The target was EutR, a helix-turn-helix DNA-binding transcriptional activator from Gammaproteobacteria, of which the sequence used may cover only one domain.

Target sequence: MLAMGTMLEEAQPMVSAESVSHQSYRRLLAQAREYVLENSAEPLTVLDLCQQLYVSRRTLQNAFHAILGIGPNAWLKRIRLNAVRRELISPWSERETVKEAAMQWGFWHLGQFATDYQQLFAEKPSMTLHHRLRQWV

Its site was made of helices and connecting loops, mixing basic, polar and aromatic side chains. The binder was a helical minibinder of 92 residues.

Starting design: MKRIIKQLEKAIEIAENLAEKGDYSGESFIDLVEKEFTGKEDLSNIENLLQDILDAAGMEGSYDSFLKSKDEKDFKKHLKAMKKTLEEFKAA

Structure prediction before any mutation:
């Protein structure tokens, strides 16, 4: 009697197709995150991820949407926004203006950049830079 | 700035040629952009700009959704936004 219950319990973890699918996608995202961290000095593209991870754009799209609820382009944009913020805060940055920092990270449409930055950080990029200057005075 | 303007002009040309052929696929567009811009920095700059142009136009859906789209209206709206942005860049 106990053998039947034990076999059913052991079989359940091995049979979940959704769990296997999500595990595969989570590994892919972990690899993408690791690659981005190792290459954090430059803006990366979806093509860079596809080439490094040996996956199609379709596979990358599916993995990102399933795990994060956003696409890989949107994810990379958030990473670039974080990189701009890191520069605006840092006393070591060679970028003295919001425009310079944004353009270094691939933001050429500056009006849209400011909107996206404020949406993500609840602060204008000019205010972030202003706080850096006050902090070091 | 002159370099990104030239890149945007070329991306517009690619989109116009596809539209003339009746190909409104975002995947066809990005495949040709990736072939045109072989330098890593050039491709990064133009693709990031194309994403921000789409967002600034208030288009429904994300750039990721656009790249999977075959909708004529979506394709033409993005193309129009690219042309508007080009004129703004040239005016500055």

Binder helix 3 supplied most of the starting interface. Its N48 hydrogen-bonded to target R80, its Q51 to the backbone of target N73, and the backbone of its A56 to target Q112, while its D52 and D55 formed salt bridges with target K77. On helix 4, binder D64 engaged target Q61 and the G71 to A74 stretch. On helix 2, binder D31 and E34 paired with target R57. Binder I4, N45, L49 and F89 gathered around target W108.

All structures were computed, and whether a mutation helped or harmed binding was likewise a prediction that no experiment checked.

Trial 1 made D55L in binder helix 3 and scored below the starting design. Leucine kept the aspartate's contact with target Q112 but gave up the salt bridge to target K77. Binder Q51 lost its hold on the target N73 backbone and on K77, and binder E47 replaced D31 as a partner of target R57. Removing a negative charge from beside target D116 apparently did not repay these losses.

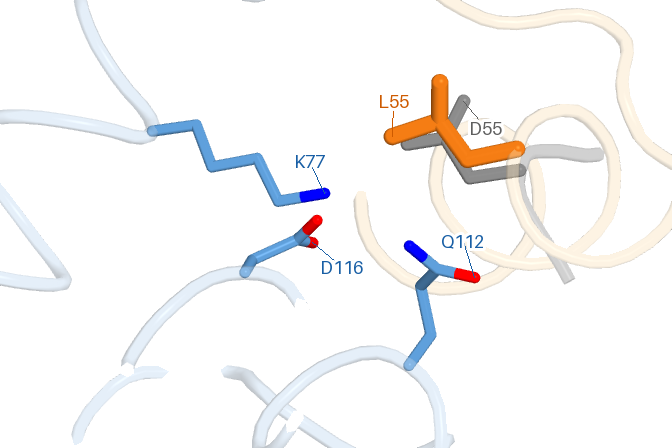
Binder mutation D55L, with the old side chain in gray, the new one in orange, and target K77, Q112 and D116 in blue. Throughout, dashed lines are the polar contacts of just the one model drawn; some don't hold up in repeat predictions, and the text doesn't count them.

In trial 2, D52N, a turn earlier on that helix, scored far below the start. Asparagine has nearly the shape of aspartate but no charge. It traded the salt bridge with target K77 for a hydrogen bond to the target W108 backbone and contact with H109. Binder Q51 gained a hydrogen bond to target R80, while binder A56 lost its bond to target Q112. The drop suggested that the carboxylate mattered, even near acidic target D116.

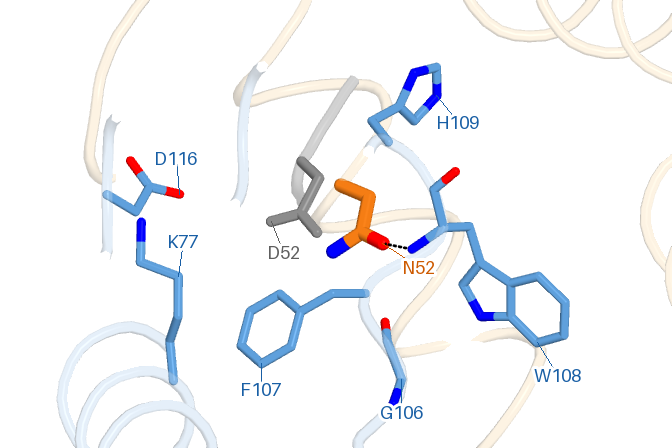
D52N with target K77, D116 and the G106 to H109 loop.

Trial 3 placed E34L in binder helix 2, and it scored below the starting design. Glutamate had formed a salt bridge with target R57, which leucine only grazed. Binder D64 also lost its hydrogen bonds to the target backbone at N73 and A74, so the cost may have been partly indirect.

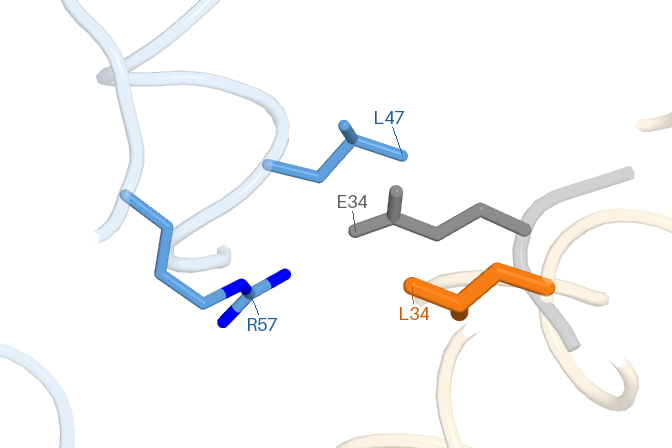
E34L beside target L47 and R57.

E47P, in trial 4, scored far below the start. Binder E47, in helix 3, had no lasting target contact, and proline added one with target T45. Proline, however, lacks the amide hydrogen needed for helical hydrogen bonding, and it probably disturbed the helix carrying much of the interface.

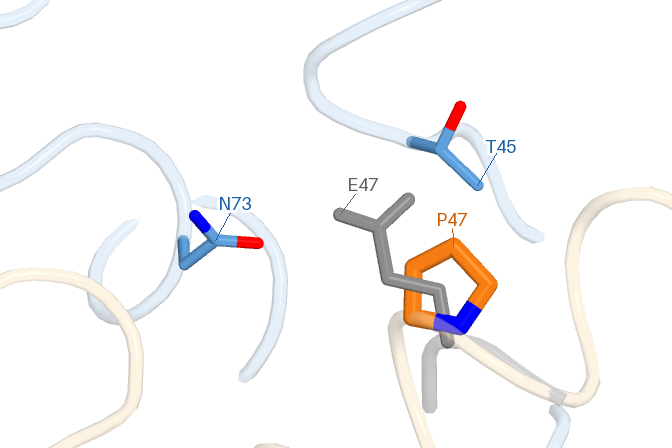
E47P near target T45 and N73.

Trial 5 introduced D64L in binder helix 4 and scored far below the starting design. Aspartate had rested against target G71 and hydrogen-bonded to the side chains of target Q61 and N73 and the backbone of N73 and A74. Leucine, unable to accept hydrogen bonds with its side chain, merely leaned on target Q61 and H65. Backbone amides at the start of a helix are natural partners for a carboxylate, and here they were probably left unsatisfied.

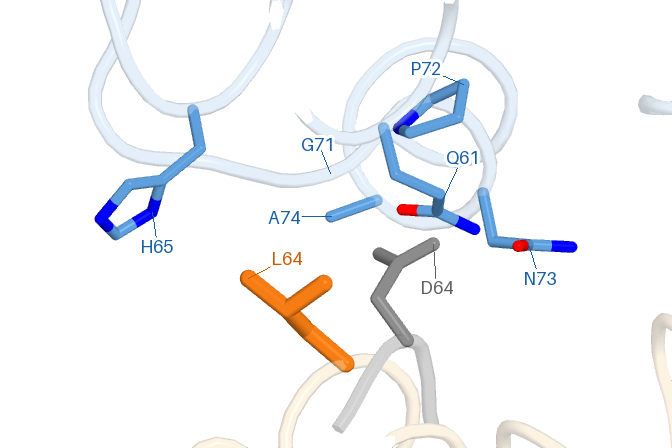
D64L with target Q61, H65 and G71 to A74.

The neighbouring mutation Y63F scored below the start in trial 6. Both rings lay against target N73, and the only contact lost was the salt bridge from binder D31 to target R57. The local contacts did not explain why the hydroxyl mattered.

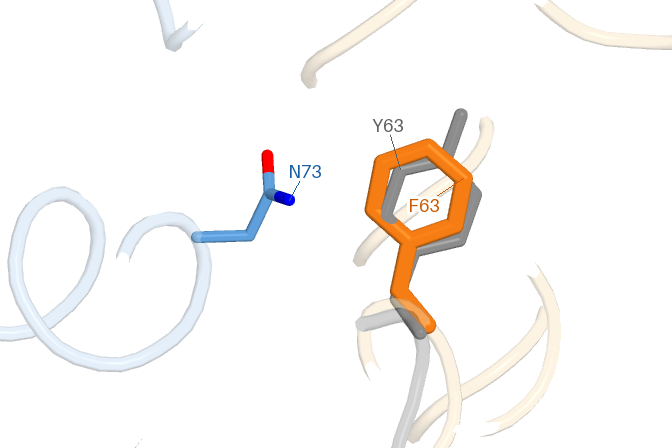
Y63F next to target N73.

In trial 7, N48D in binder helix 3 scored far below the starting design. The neutral hydrogen bond to target R80 became a salt bridge, and contact with target G106 was added. One possible reason for the drop was that a charged group costs more than an amide to strip of water, which an ion pair does not always recover.

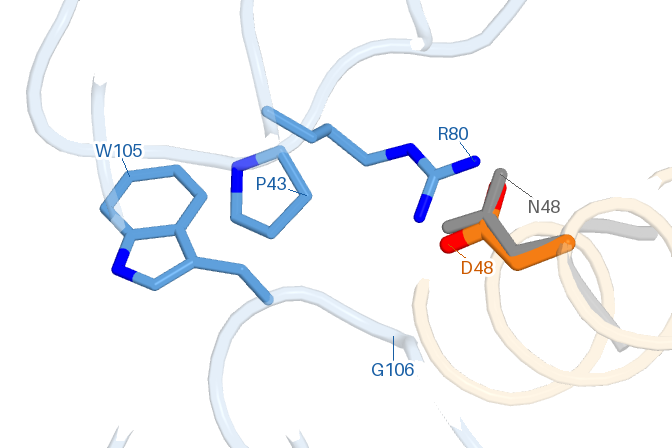
N48D among target P43, R80, W105 and G106.

Trial 8 tested D64E, which scored below the start. Glutamate kept the charge, the contact with target G71 and the hydrogen bond to the target A74 backbone, but lost the bonds to target Q61 and N73. An extra methylene seemed to put the carboxylate out of position for the full network.

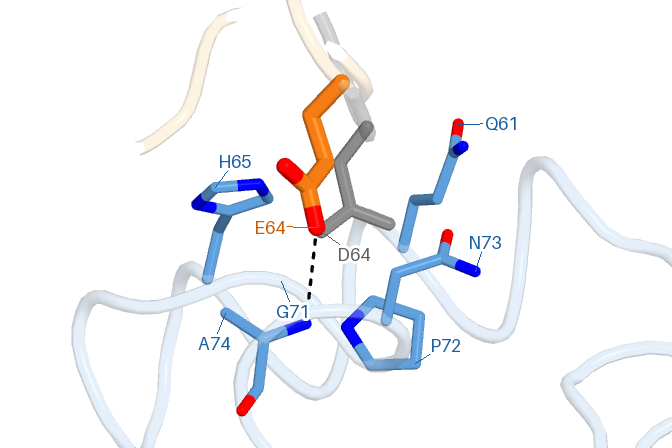
D64E alongside target Q61, H65 and G71 to A74.

With D64N, trial 9 scored below the starting design. Asparagine left the aspartate's partners and instead touched and hydrogen-bonded to target H65. Read with D64E, this suggested that neither length nor charge alone could stand in for aspartate.

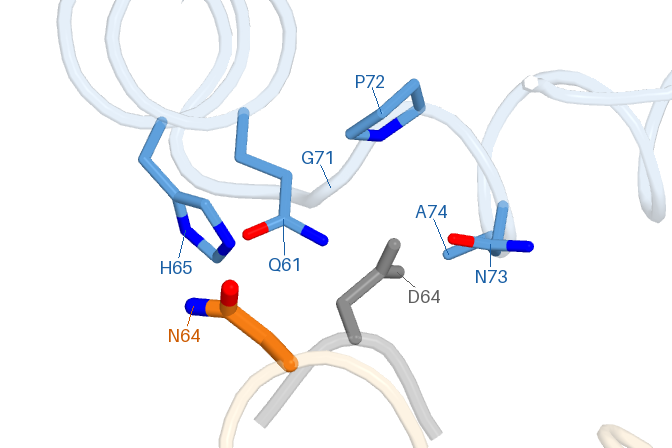
D64N shown with target Q61, H65 and G71 to A74.

D64G, in trial 10, scored far below the start. Glycine made no stable target contact. Binder N48 also came away from target R80, and binder Q51 moved its hydrogen bond from the backbone of target N73 to its side chain. Aspartate thus appeared to help position the wider interface, with polar substitutes costing less than leucine or glycine. The starting sequence remained the working design.

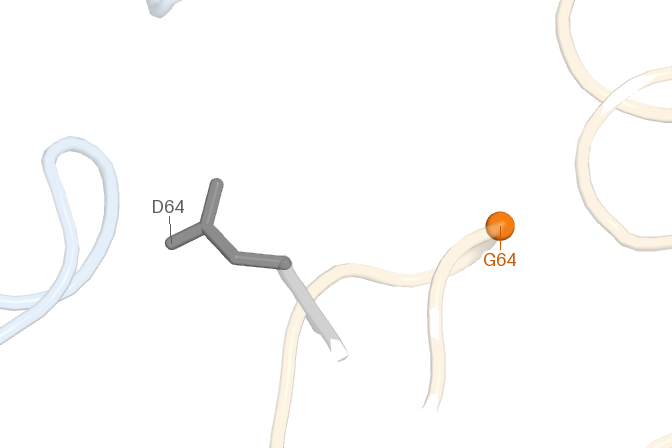
D64G, with the old binder laid onto the new pose and no target residue near enough to draw.

Trial 11 made L54H in binder helix 3 and scored above the starting design. Neither leucine nor histidine held a steady contact with the target. Elsewhere, binder D52 lost its salt bridge to target K77, and binder D64 lost touch with target Q61. The contacts therefore did not explain the gain, although a shift in how the binder's helices sat together was one possibility. L54H was carried forward in the working design.

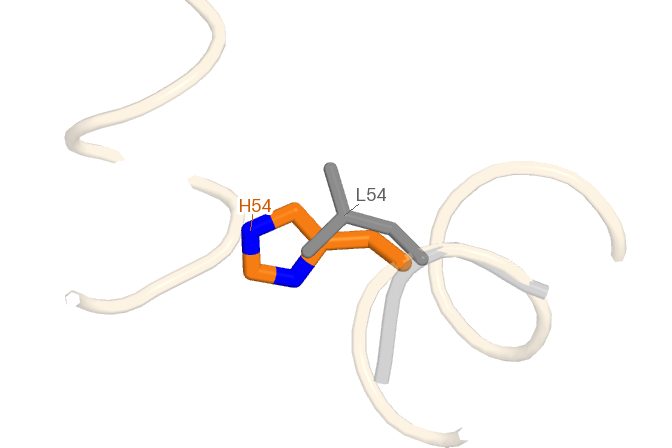
L54H on the binder, with no target residue close enough to be drawn.

In trial 12, D52I scored far below the new working design. Here the aspartate had lain against target H109 and near D116, without the K77 salt bridge. Isoleucine touched target F107, H109 and Q112, and binder S44 gained a hydrogen bond to the target P43 backbone. As with D52N, new contacts failed to make up for the aspartate. The position seemed to prefer the acid for reasons beyond one salt bridge.

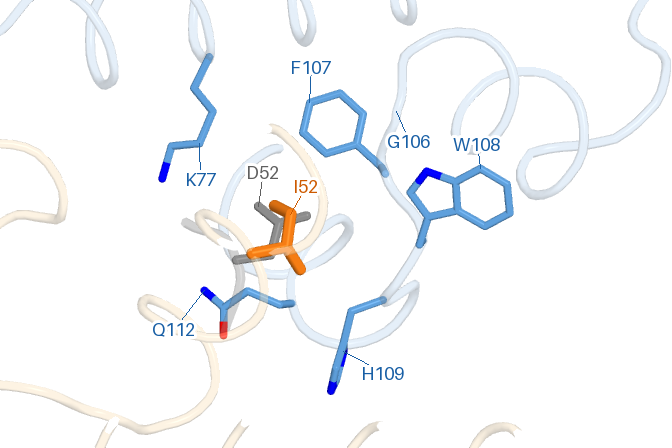
D52I with target K77, Q112 and the G106 to H109 loop.

L67I, in binder helix 4, scored about level with the working design in trial 13. Leucine brushed target Q61 and N73, and isoleucine did the same while also skimming target R57. Binder N45 gained a hydrogen bond to target W108. The two isomers appeared interchangeable at this edge of the interface, and the mutation was not kept.

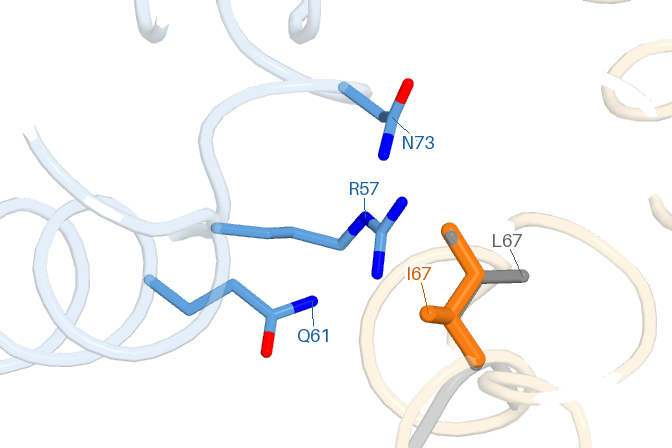
L67I near target R57, Q61 and N73.

Trial 14 tried E34Q, which scored on a par with the working design. Glutamine preserved the glutamate's contact with target L47 but not its salt bridge with target R57. Binder E27 picked up that arginine, binder D52 regained target K77, and binder N45 hydrogen-bonded to target W108, while binder L43 left target L47. Other helix 2 acids may have covered for the missing charge. E34 was retained.

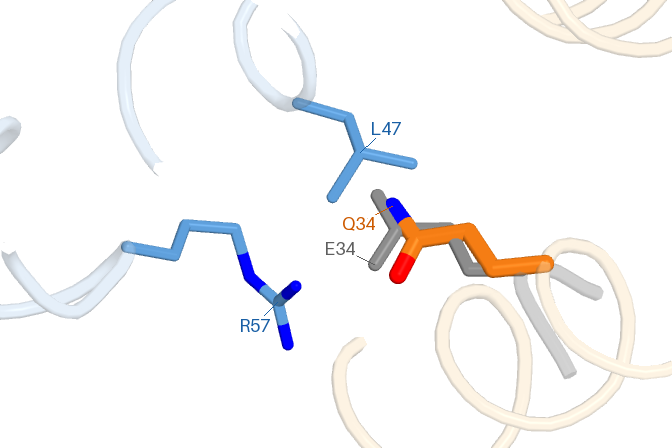
E34Q beside target L47 and R57.

In trial 15, S44W near the start of binder helix 3 scored above the working design. Serine had only just reached target P43 and T45. Tryptophan spread across target P43, L44, T45, R80, W105 and G106. Its broad indole ring probably covered a largely nonpolar patch that serine had left open. Three further contacts may have contributed: binder E27 paired with target R57, binder L43 met target T45, and binder N45 hydrogen-bonded to target W108. S44W joined L54H in the working design.

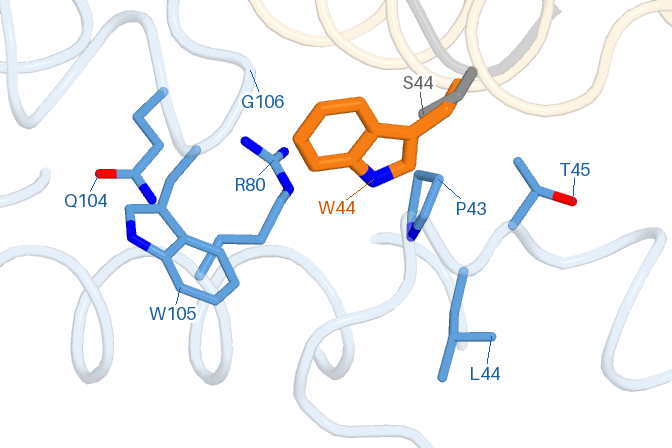
S44W with target P43 to T45, R80 and Q104 to G106.

Trial 16 made E34S and scored about the same as this working design. Serine gave up the contact with target L47 and replaced the salt bridge to target R57 with a hydrogen bond. Binder E47 took over from E27 in pairing with that arginine, and binder L43 lost target T45. A small polar residue seemed sufficient but offered no advantage, and it was not adopted.

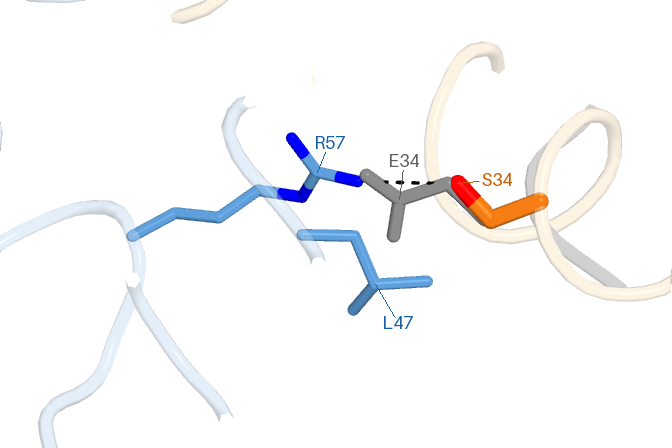
E34S next to target L47 and R57.

L43N, in binder helix 3, scored roughly level with the working design in trial 17. Leucine had rested on target T45 and L47, whereas asparagine scarcely reached T45. The backbone of binder D64 gained a hydrogen bond to target Q61. The leucine's packing was apparently minor or compensated, and L43 stayed.

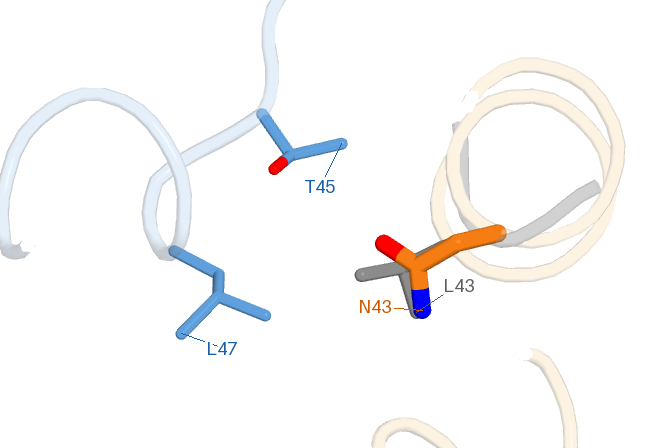
L43N near target T45 and L47.

Trial 18 repeated E34Q, now with S44W present, and it scored about even with the working design. Glutamine again kept target L47 and lost the salt bridge to target R57, while binder L43 slipped off target T45 and L47. The mutation was not kept. Glutamine and serine being tolerated where leucine was not suggested that polarity mattered more than charge at binder position 34, though leucine was tested only in the starting design.

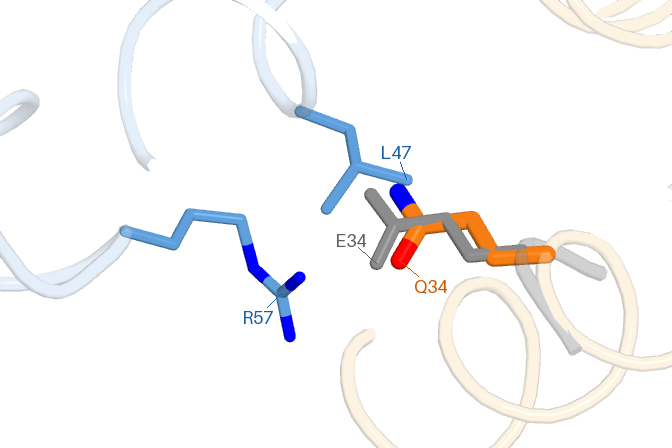
E34Q in the binder carrying S44W, with target L47 and R57.

The best design overall carried S44W and L54H, and it scored far above the start, with a confidently predicted interface.

Final design: MKRIIKQLEKAIEIAENLAEKGDYSGESFIDLVEKEFTGKEDLWNIENLLQDIHDAAGMEGSYDSFLKSKDEKDFKKHLKAMKKTLEEFKAA

In its model, binder W44 covered the patch around target P43 and W105, and binder D52 and D55 both paired with target K77. Binder E27, D31 and E34 surrounded target R57. At the margins, binder M1 touched target W108 and binder K68 lay against target R58 and Q61.

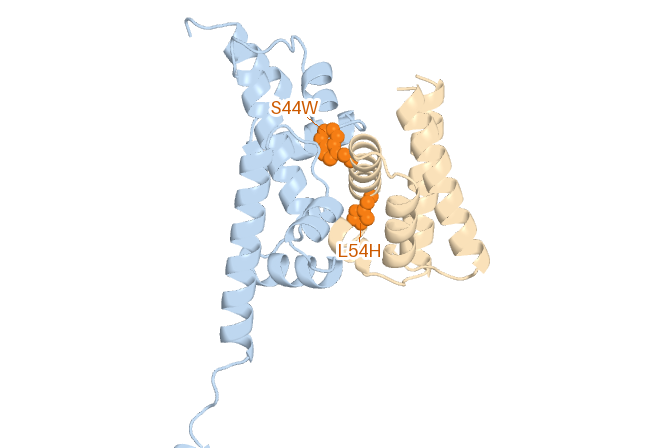
The whole final complex, with the target in pale blue, the binder in pale orange and the side chains that differ from the start as orange spheres.

For this target, the predictions favored a binder anchored by helix 3 and by D64 on helix 4. They favored tryptophan at binder position 44 over the target patch around P43 and W105, neutral asparagine at 48 facing target R80, and aspartates at 52 and 55 near target K77. At binder position 64 they preferred aspartate, whose length and charge seemed suited to the target backbone at N73 and A74. Histidine at binder position 54 and tyrosine at 63 were also preferred, for reasons the contacts left unclear. The binder residues around target W108, including I4, N45 and F89, were present at start and finish but were never varied.

There was more freedom at binder position 34, which accepted the polar residues tried, and at 43 and 67, which each tolerated a substitution. The predictions disfavored proline within helix 3, an acid at binder position 48, and hydrophobic replacements for the interface acids, even when such a change added contacts with the target.